# Designing a minibinder for a putative dihydroneopterin aldolase

The target is a putative dihydroneopterin aldolase from Burkholderiaceae, or possibly one domain of it. Its binding site spans a largely polar helix face, neighbouring strands with nonpolar side chains, and adjoining loops.

Target sequence: MKPFEPLNAGGQGWRVVVDELIVMTRIGLYEHEHRAPQPVCIDASLRYRSTPHESNNGLIDYEAWCNRVSAYLEAKTHTRLLETLAVEVAALSFDEWPALDAITLTLHKPKIREGTKRLGLELDWRRADYDAWRMQAAAQQAATQ

Starting binder, 63 residues: SNDRLLRRERIDGYDVEIWRSESGRLYGVIFDNGEKITQFAPSDNTEERVIEKSRAYIDWDRQ

Computed backbone of the complex, before any changes:
Amino acid sequence: MKPFEPLNAGGQGWRVVVDELIVMTRIGLYEHEHRAPQPVCIDASLRYRSTPHESNNGLIDYEAWCNRVSAYLEAKTHTRLLETLAVEVAALSFDEWPALDAITLTLHKPKIREGTKRLGLELDWRRADYDAWRMQAAAQQAATQ
Amino acid sequence: SNDRLLRRERIDGYDVEIWRSESGRLYGVIFDNGEKITQFAPSDNTEERVIEKSRAYIDWDRQ
């Protein structure tokens, strides 16, 4: 259970919450899914590393974040897995918002199964998790070249 | 809110409202028989892009 747990002594417990961000993106394993974008629903929790403040790097502007994520996902080429989208959204979030300490992302395709409220995935990363992943990805890229 | 309705369109039996947010960015709201079924974040710069996204959503919803 993550709600109400103290998340970060330096962040004083502040989070930006985004519910039901809908983006049109090309996603899926099947050939027919390449022809047109589909809606993906994103819920996000963006945890501050320190108390929010008005300096350049002290705020996470949630409207700017939603716009940036939407623009990215809507412009990108086809992606096979929701996991890839989640990692890419987390990556741009950590890279572009220095105030971000942790992100929780839930991604799902609406109406994937009648009778099921939600079927998707959740990525829960602290900045250190992203840093480790980035180092692994860079090492793997170098090994295949 | 201070968001402004710019235009209404009827697309394949759905109603689409195009709005401008306080930030100046545009977004669509889609209705099916009067019920709101989705609202996009204000991420677009043109009404044409809002309509394109709305058509894609509607095509998906009709499948």
């Amino acid at each position: 259970m993550k709600p109400f747990e103290p998340l970060n002594a330096g962040g004083q417990g502040w989070r930006v919450v985004v519910d039901e961000l809908i983006v049109m993106t090309r996603i899926g394993l099947y050939e027919h899914e390449h022809r047109a974008p589909q809606p993906v629903c994103i819920d996000a929790s963006l945890r501050y590393r320190s108390t929010p403040h008005e300096s350049n790097n002290g705020l996470i502007d949630y409207e700017a974040w939603c716009n940036r994520v939407s623009a990215y996902l809507e412009a990108k080429t086809h992606t096979r897995l929701l996991e890839t989208l989640a990692v890419e959204v987390a990556a741009l979030s950590f890279d572009e918002w220095p105030a971000l300490d942790a992100i929780t992302l839930t991604l799902h395709k609406p109406k994937i199964r009648e009778g099921t409220k939600r079927l998707g995935l959740e990525l829960d990363w602290r900045r250190a998790d992203y840093d480790a992943w980035r180092m692994q990805a860079a090492a793997q890229q170098a090994a295949t070249q | 809110s201070n968001d402004r309705l710019l235009r209404r369109e009827r697309i394949d039996g759905y109603d689409v409202e195009i709005w401008r947010s306080e930030s100046g960015r545009l977004y669509g709201v889609i209705f099916d028989n009067g019920e709101k079924i989705t609202q996009f974040a204000p991420s677009d710069n043109t009404e044409e892009r809002v309509i394109e996204k709305s058509r894609a959503y509607i095509d998906w919803d009709r499948q």

All structures and binding effects here come from computation, and none has been measured in a laboratory.

On the target, C66, N67, S70, A71 and E74 are helical; I22, M24, Q38 and P39 lie in strands; and P37, P110 and K111 lie in loops. Below, target residues are marked as such, and all others belong to the binder. Each candidate adds mutations to the template, the best design so far, and is compared with it.

## The binder helix and the loop before it

Problem 1. What effect does N45K/E52A/D61Y have on affinity for the target?

Solution. No discernible effect is predicted, and the template stays. Loop position 45 and helix position 52 make no lasting contact before or after mutation. Near the helix end, D61 forms a salt bridge with target K111, which tyrosine only grazes. That bridge seems dispensable in this combination.

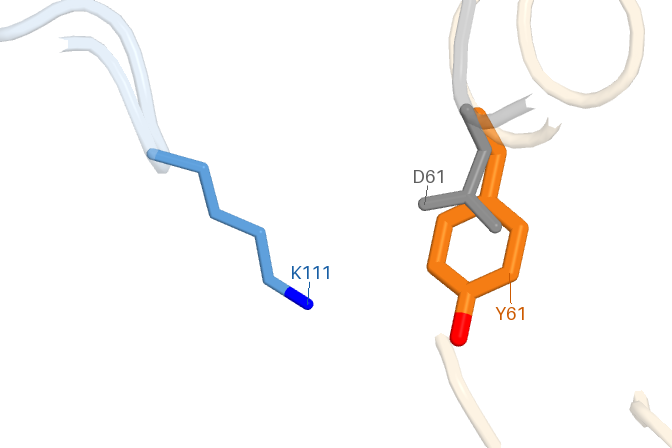
D61Y beside target K111, with the old side chain gray, the new one orange and the target blue. Dashes in these pictures mark polar contacts in a single prediction; the text follows the consensus of the predictions, so the two can differ.

Problem 2. Should we expect D44P/R49A/Y57L to leave binding intact, or change it?

Solution. Predicted binding changes greatly for the worse, and the binder cannot be placed reliably. In the template, helix residue R49 pairs with target E74, Y57 rests on target M24 and P39, and loop residue D44 sits near the like charge of target E74. Losing the bridge and the aromatic ring may outweigh any relief of repulsion, and proline may also strain the loop.

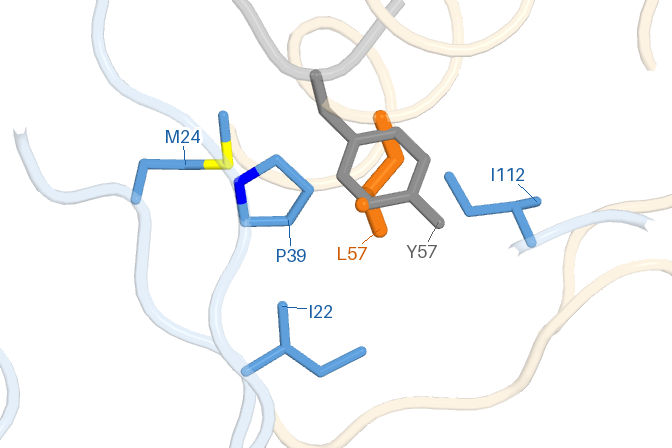
Y57L with target I22, M24, P39 and I112.

Problem 3. Does S43T/V50A/E52A weaken or strengthen the binder's grip?

Solution. It strengthens the modelled grip, and this candidate becomes the template. Loop residue S43 lies against target N67, whereas threonine, with its extra methyl group, reaches target C66 and S70 too. R25 also settles against target N67, while S23 loses its hydrogen bond to target E63. Helix positions 50 and 52 have no steady contacts in either form, so T43 is a plausible but unisolated source of the gain.

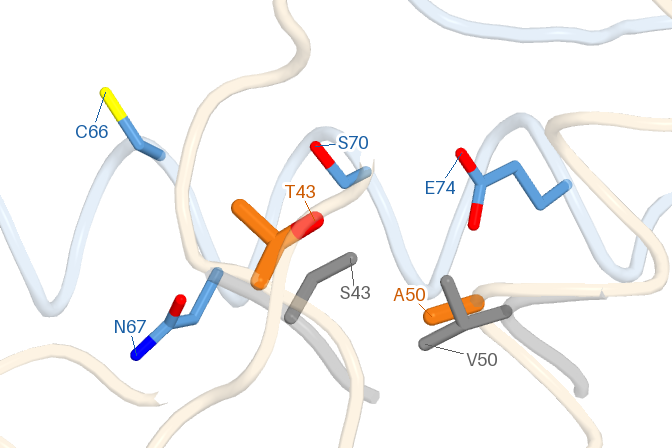
S43T and V50A with target C66, N67, S70 and E74.

Problem 4. Does S23N/T43S/W60Y cost us anything in binding?

Solution. Yes, some predicted binding is lost. Serine at 43 gives up the packing against target C66, N67 and S70, R25 leaves target N67, and loop position 23 loses its faint touch on target E63. On the helix, Y60 keeps tryptophan's contacts with target Q38, P39 and P110, adding target K109 and a hydrogen bond to the backbone of target P110. These additions apparently fail to offset the losses.

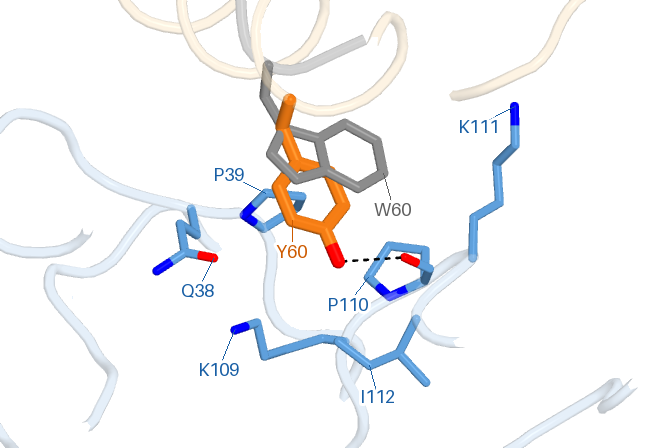
W60Y among target Q38, P39, K109, P110, K111 and I112.

Problem 5. If the binder carried D44L/Y57S, would its binding get stronger?

Solution. No, it is predicted to weaken sharply, with no dependable bound arrangement. Leucine removes the negative charge near target E74, but serine is small and polar, a poor substitute for a ring lying on target M24 and P39. Lost nonpolar packing is a likely cause, though D44L may contribute.

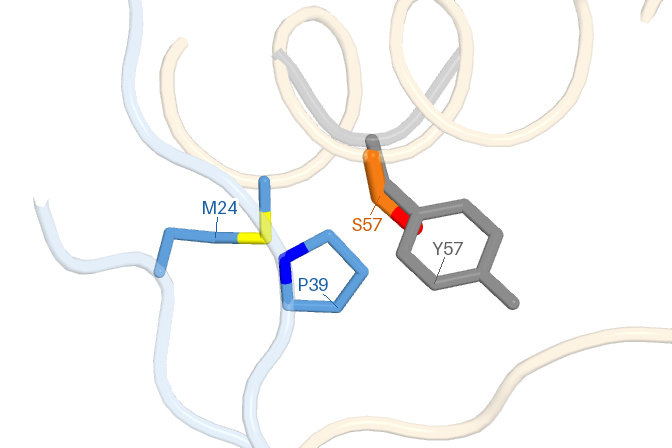
Y57S laid onto the template's pose, with target M24 and P39.

## The aromatic side chains and their neighbours

Problem 6. How does F40V/P42L/D44E affect affinity?

Solution. Computed affinity falls steeply, and the binder's position becomes uncertain. In the template's loop, F40 covers target I22 and M24, and P42 brushes target N67. Valine probably cannot span the same greasy patch, leucine removes proline's backbone restraint, and glutamate retains the negative charge at 44. Their effects cannot be separated.

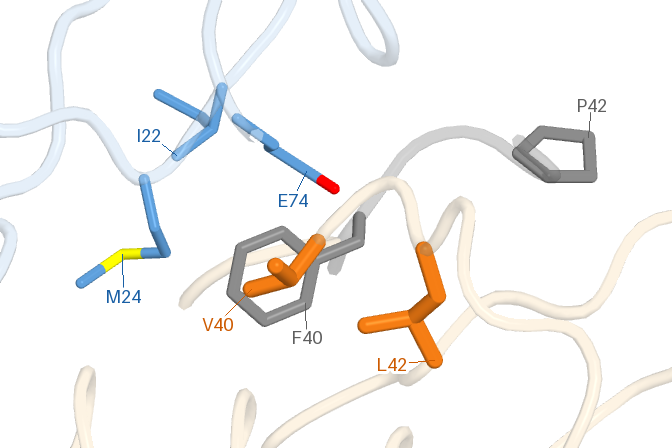
F40V and P42L with target I22, M24 and E74.

Problem 7. Should R25H/W60I leave binding intact, or change it?

Solution. It is expected to change binding much for the worse, and no convincing complex emerges. In the template, strand residue R25 leans on target N67, and W60 spreads across target Q38, P39 and P110. Isoleucine is hydrophobic but compact and branched, so it may lack the broad face this surface suits.

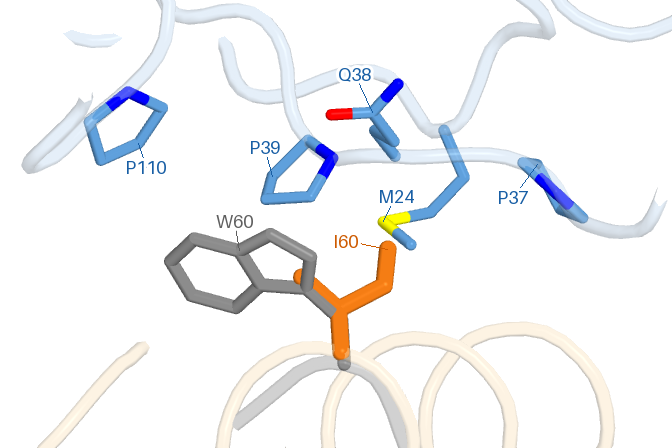
W60I laid onto the template's pose, with target M24, P37, Q38, P39 and P110.

Problem 8. Would you say R49K/A56M weakens or strengthens the grip?

Solution. It greatly weakens the predicted grip. Lysine keeps the charge of R49 but not its salt bridge to target E74, and R25 slips off target N67. Further along the helix, methionine presses on target M24 and P37, which alanine only skims. The added bulk may hold the helix out of position despite the new contact.

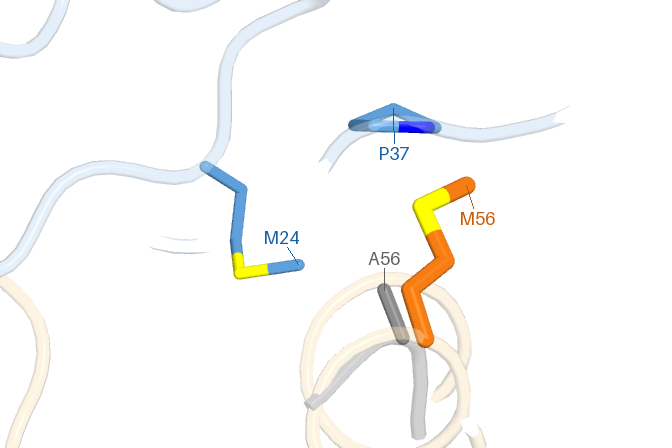
A56M beside target M24 and P37.

## From the strand near target I22 to the helix end

Problem 9. Does T38V/Q39H cost anything in binding?

Solution. No, it gains predicted binding and becomes the template. The mutated strand positions do not explain why: residue 38 grazes target I22 either way, and H39 loses glutamine's light touch there. The benefit may come from a resettled loop, where P42 now rests on target N67, and T43 meets target A71 and hydrogen-bonds to target E74. In exchange, R25 and T43 stop packing against target N67, and F40 against target I22.

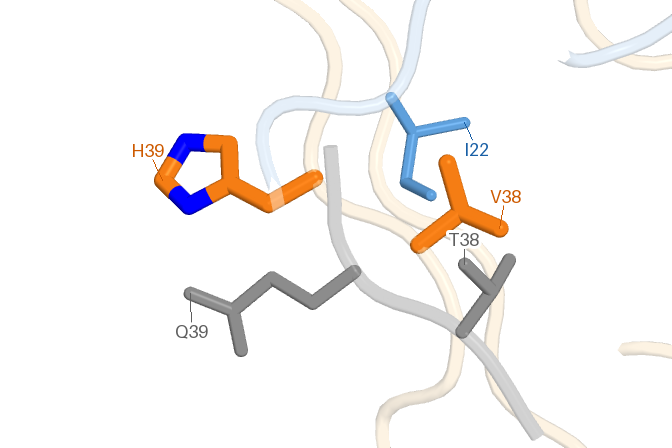
T38V and Q39H near target I22.

Problem 10. With E47Q/D61Y, would binding get stronger?

Solution. No, modelled binding weakens instead. Helix position 47 has no lasting contact either way. D61 in this template holds target K111 through both a salt bridge and a backbone hydrogen bond, while tyrosine simply lies against it. The newly gained P42 and T43 contacts also disappear, although R25 and F40 recover their earlier ones. Since candidate 1 tolerates D61Y, any cost seems to depend on context.

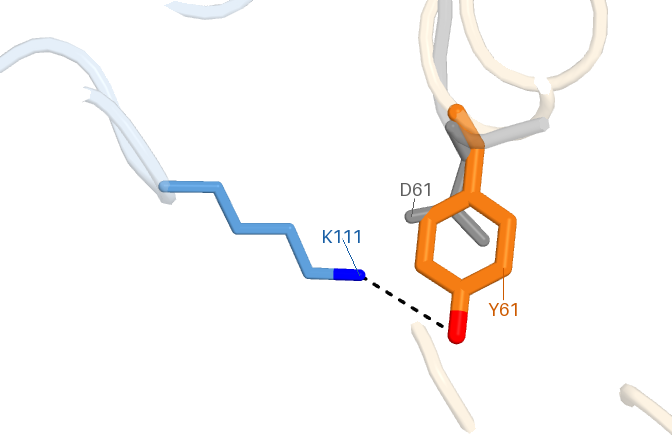
D61Y next to target K111.

Problem 11. What does A41V/P42L do to affinity?

Solution. Predicted affinity decreases greatly. Loop residue A41 lightly touches target C66, N67 and S70, but valine lies against target L21 instead, suggesting a shifted binder. L42 keeps only a glancing contact with target N67, and distant D61 loses its backbone hydrogen bond to target K111. A small residue followed by proline may be what shapes this loop to fit.

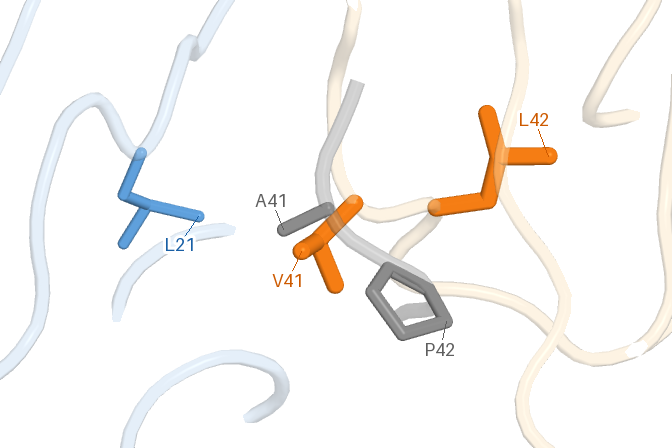
A41V and P42L with target L21, the old binder laid onto the new pose.

Problem 12. Should we expect Y57W/Q63Y to preserve binding, or change it?

Solution. It makes computed binding far worse. Tryptophan meets target M24 and P39 as tyrosine does, but packing is lost between F40 and target M24, P42 and target N67, and T43 and target A71, with other contacts forming instead. Terminal residue 63 trades a faint touch on target K111 for one on target R35. The larger ring at 57 may displace its neighbours.

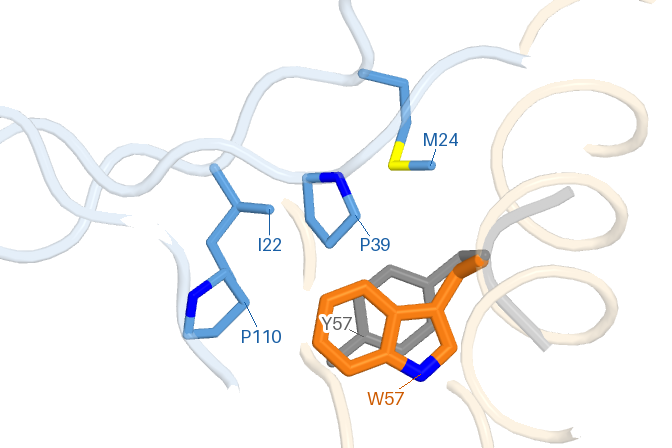
Y57W with target I22, M24, P39 and P110.

## Outlying positions and the patch around target K111

Problem 13. Does S21A/I51V loosen or tighten the grip?

Solution. Neither, the predicted grip is essentially unchanged, and the template stays. Strand position 21 loses a hydroxyl and helix position 51 a methyl group. Neither engages the target before or after, which probably explains the tolerance.

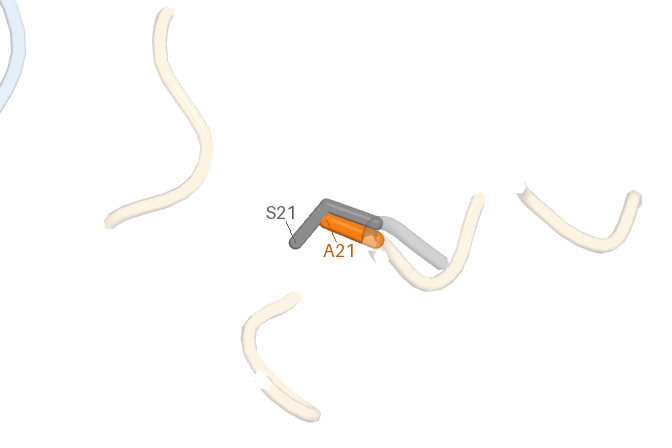
S21A, with no target residue close enough to draw.

Problem 14. Is there a binding cost to P42L/W60Q?

Solution. Yes, the predicted loss is large, and no trustworthy placement remains. The template sets P42 against target N67 and W60 across target Q38, P39, P110 and K111. Flexible, polar glutamine is unlikely to replace that ring, but P42L also appears in candidates 6 and 11, so either mutation could be responsible.

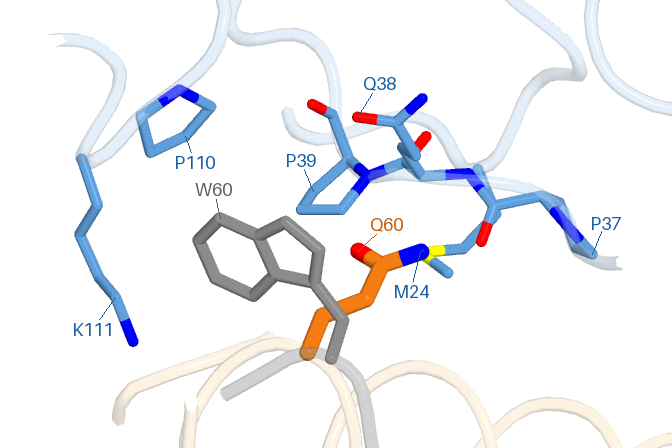
W60Q laid onto the template's pose, with target M24, P37, Q38, P39, P110 and K111.

Problem 15. If the binder carried R20E/S21A/D61Y, would it bind more strongly?

Solution. No, it is expected to bind more weakly. Strand positions 20 and 21 still make no steady contact. Y61 keeps the backbone hydrogen bond to target K111 but cannot form the salt bridge, while K53 loses packing against target E74, and W60 against target Q38. Aspartate may suit this template better, although the charge reversal at 20 could matter too.

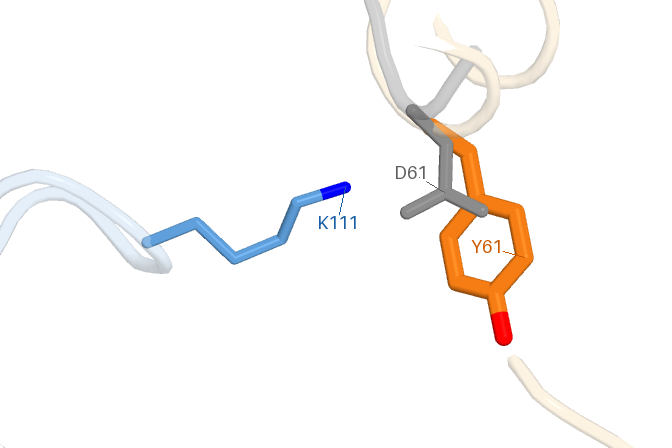
D61Y and target K111.

Problem 16. What is the effect of Y14F/I51V on affinity?

Solution. Computed affinity shows no discernible change, so neither mutation is kept. Strand position 14 retains its ring, position 51 remains a branched nonpolar residue, and neither has a lasting target contact in either design.

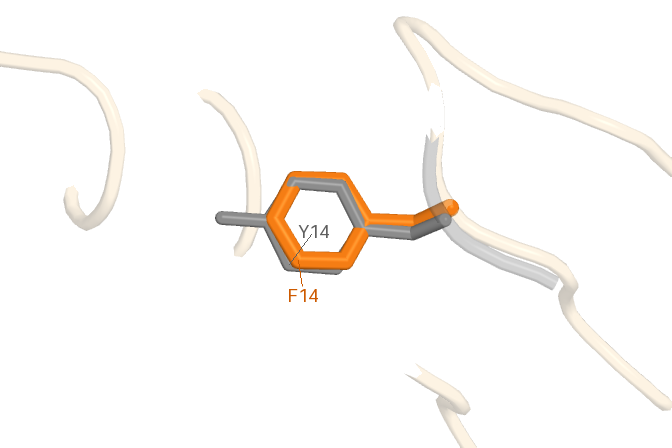
Y14F, with no target residue near enough to show.

## Around target E74 and M24

Problem 17. Should T43Y/K53R/A56L leave binding as it is, or change it?

Solution. Predicted binding becomes much worse, with no reliable bound geometry. In the template, T43 fits against target S70 and A71 and hydrogen-bonds to target E74. Helix residue K53 lies along target M24 and forms a salt bridge with target E74, while A56 skims target M24 and P37. Every replacement is larger, so crowding is a reasonable inference.

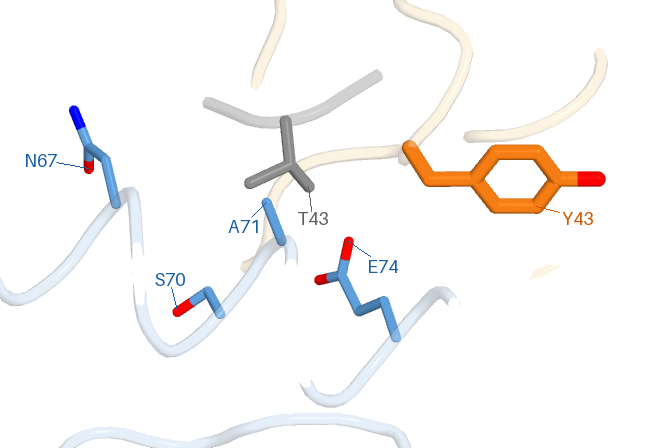
T43Y laid onto the template's pose, with target N67, S70, A71 and E74.

Problem 18. Does P42H/T43I/A56F weaken or strengthen the hold on the target?

Solution. It severely weakens the modelled hold, leaving the complex poorly defined. Histidine replaces the proline resting on target N67, isoleucine lacks threonine's hydroxyl for bonding to target E74, and phenylalanine adds bulk near target M24 and P37. Any of these could spoil the fit.

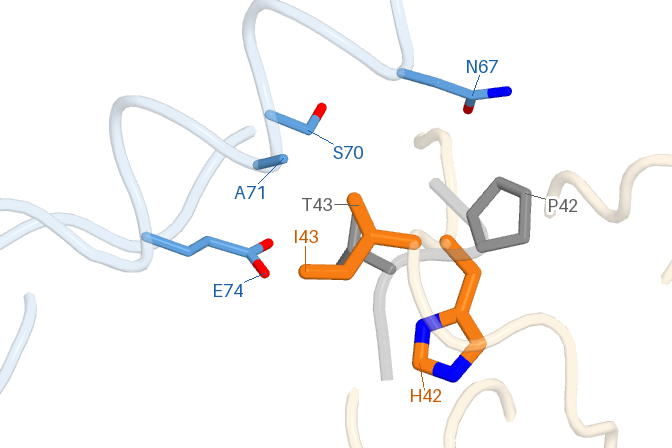
T43I and P42H with target N67, S70, A71 and E74.

Problem 19. Does K53V/A56W cost us any binding?

Solution. Yes, a great deal of predicted binding is lost. Short, uncharged valine forfeits the salt bridge and scarcely reaches target M24 or E74. W56 packs against target M24 and P37, but F40 comes off target M24 and P42 off target N67. A new salt bridge from R25 to target E63 does not compensate. As in candidate 8, more contact at 56 accompanies a lost bridge to target E74, so the effects remain entangled.

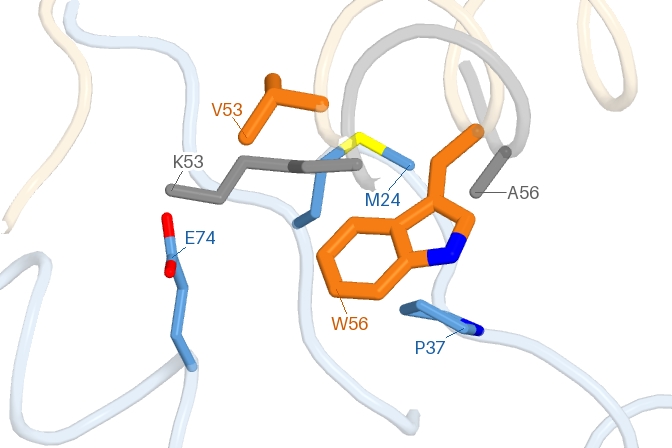
K53V and A56W with target M24, P37 and E74.

## The whole interface

The best design is candidate 9, which carries T38V/Q39H/S43T/V50A/E52A relative to the start. It is predicted to bind far better than the starting binder, and its interface is modelled with confidence.

Final sequence: SNDRLLRRERIDGYDVEIWRSESGRLYGVIFDNGEKIVHFAPTDNTEERAIAKSRAYIDWDRQ

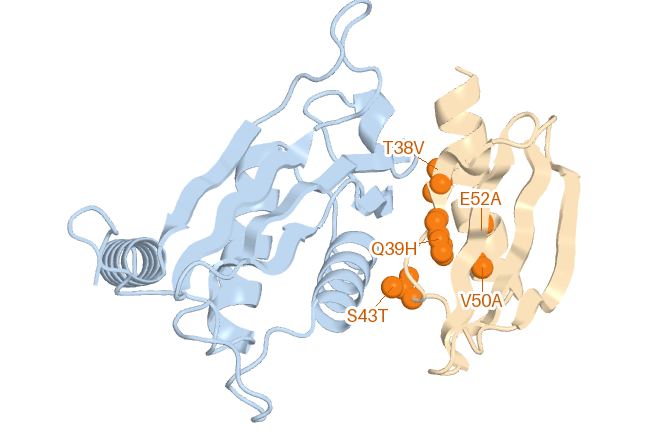
The final complex, with the target pale blue, the binder pale orange and side chains that differ from the start as orange spheres.

The predictions favor aromatic side chains over the target's strands and loops: F40 on target M24, Y57 on target M24 and P39, and W60 across target Q38, P39, P110 and K111. Against the target helix, they favor a compact loop of A41, P42 and T43, with threonine offering both packing and a hydrogen bond. V38 and H39 help as a pair, perhaps by positioning that loop.

They also favor complementary charges, with K53 facing target E74 and, less decisively, D61 facing target K111. R49, which bridges to target E74 in the earlier templates, is worth keeping. D44 looks unfavorable beside target E74, yet no candidate that replaces it improves, although each also alters an aromatic contact.

The changes to avoid are removing the interface rings, enlarging 57, replacing P42, and adding bulk at 41, at 56 or beyond threonine at 43. Conservative changes at 14, 21 and 51 appear tolerated. Because every candidate combines mutations, these preferences are inferred from patterns, and no single mutation's contribution is established.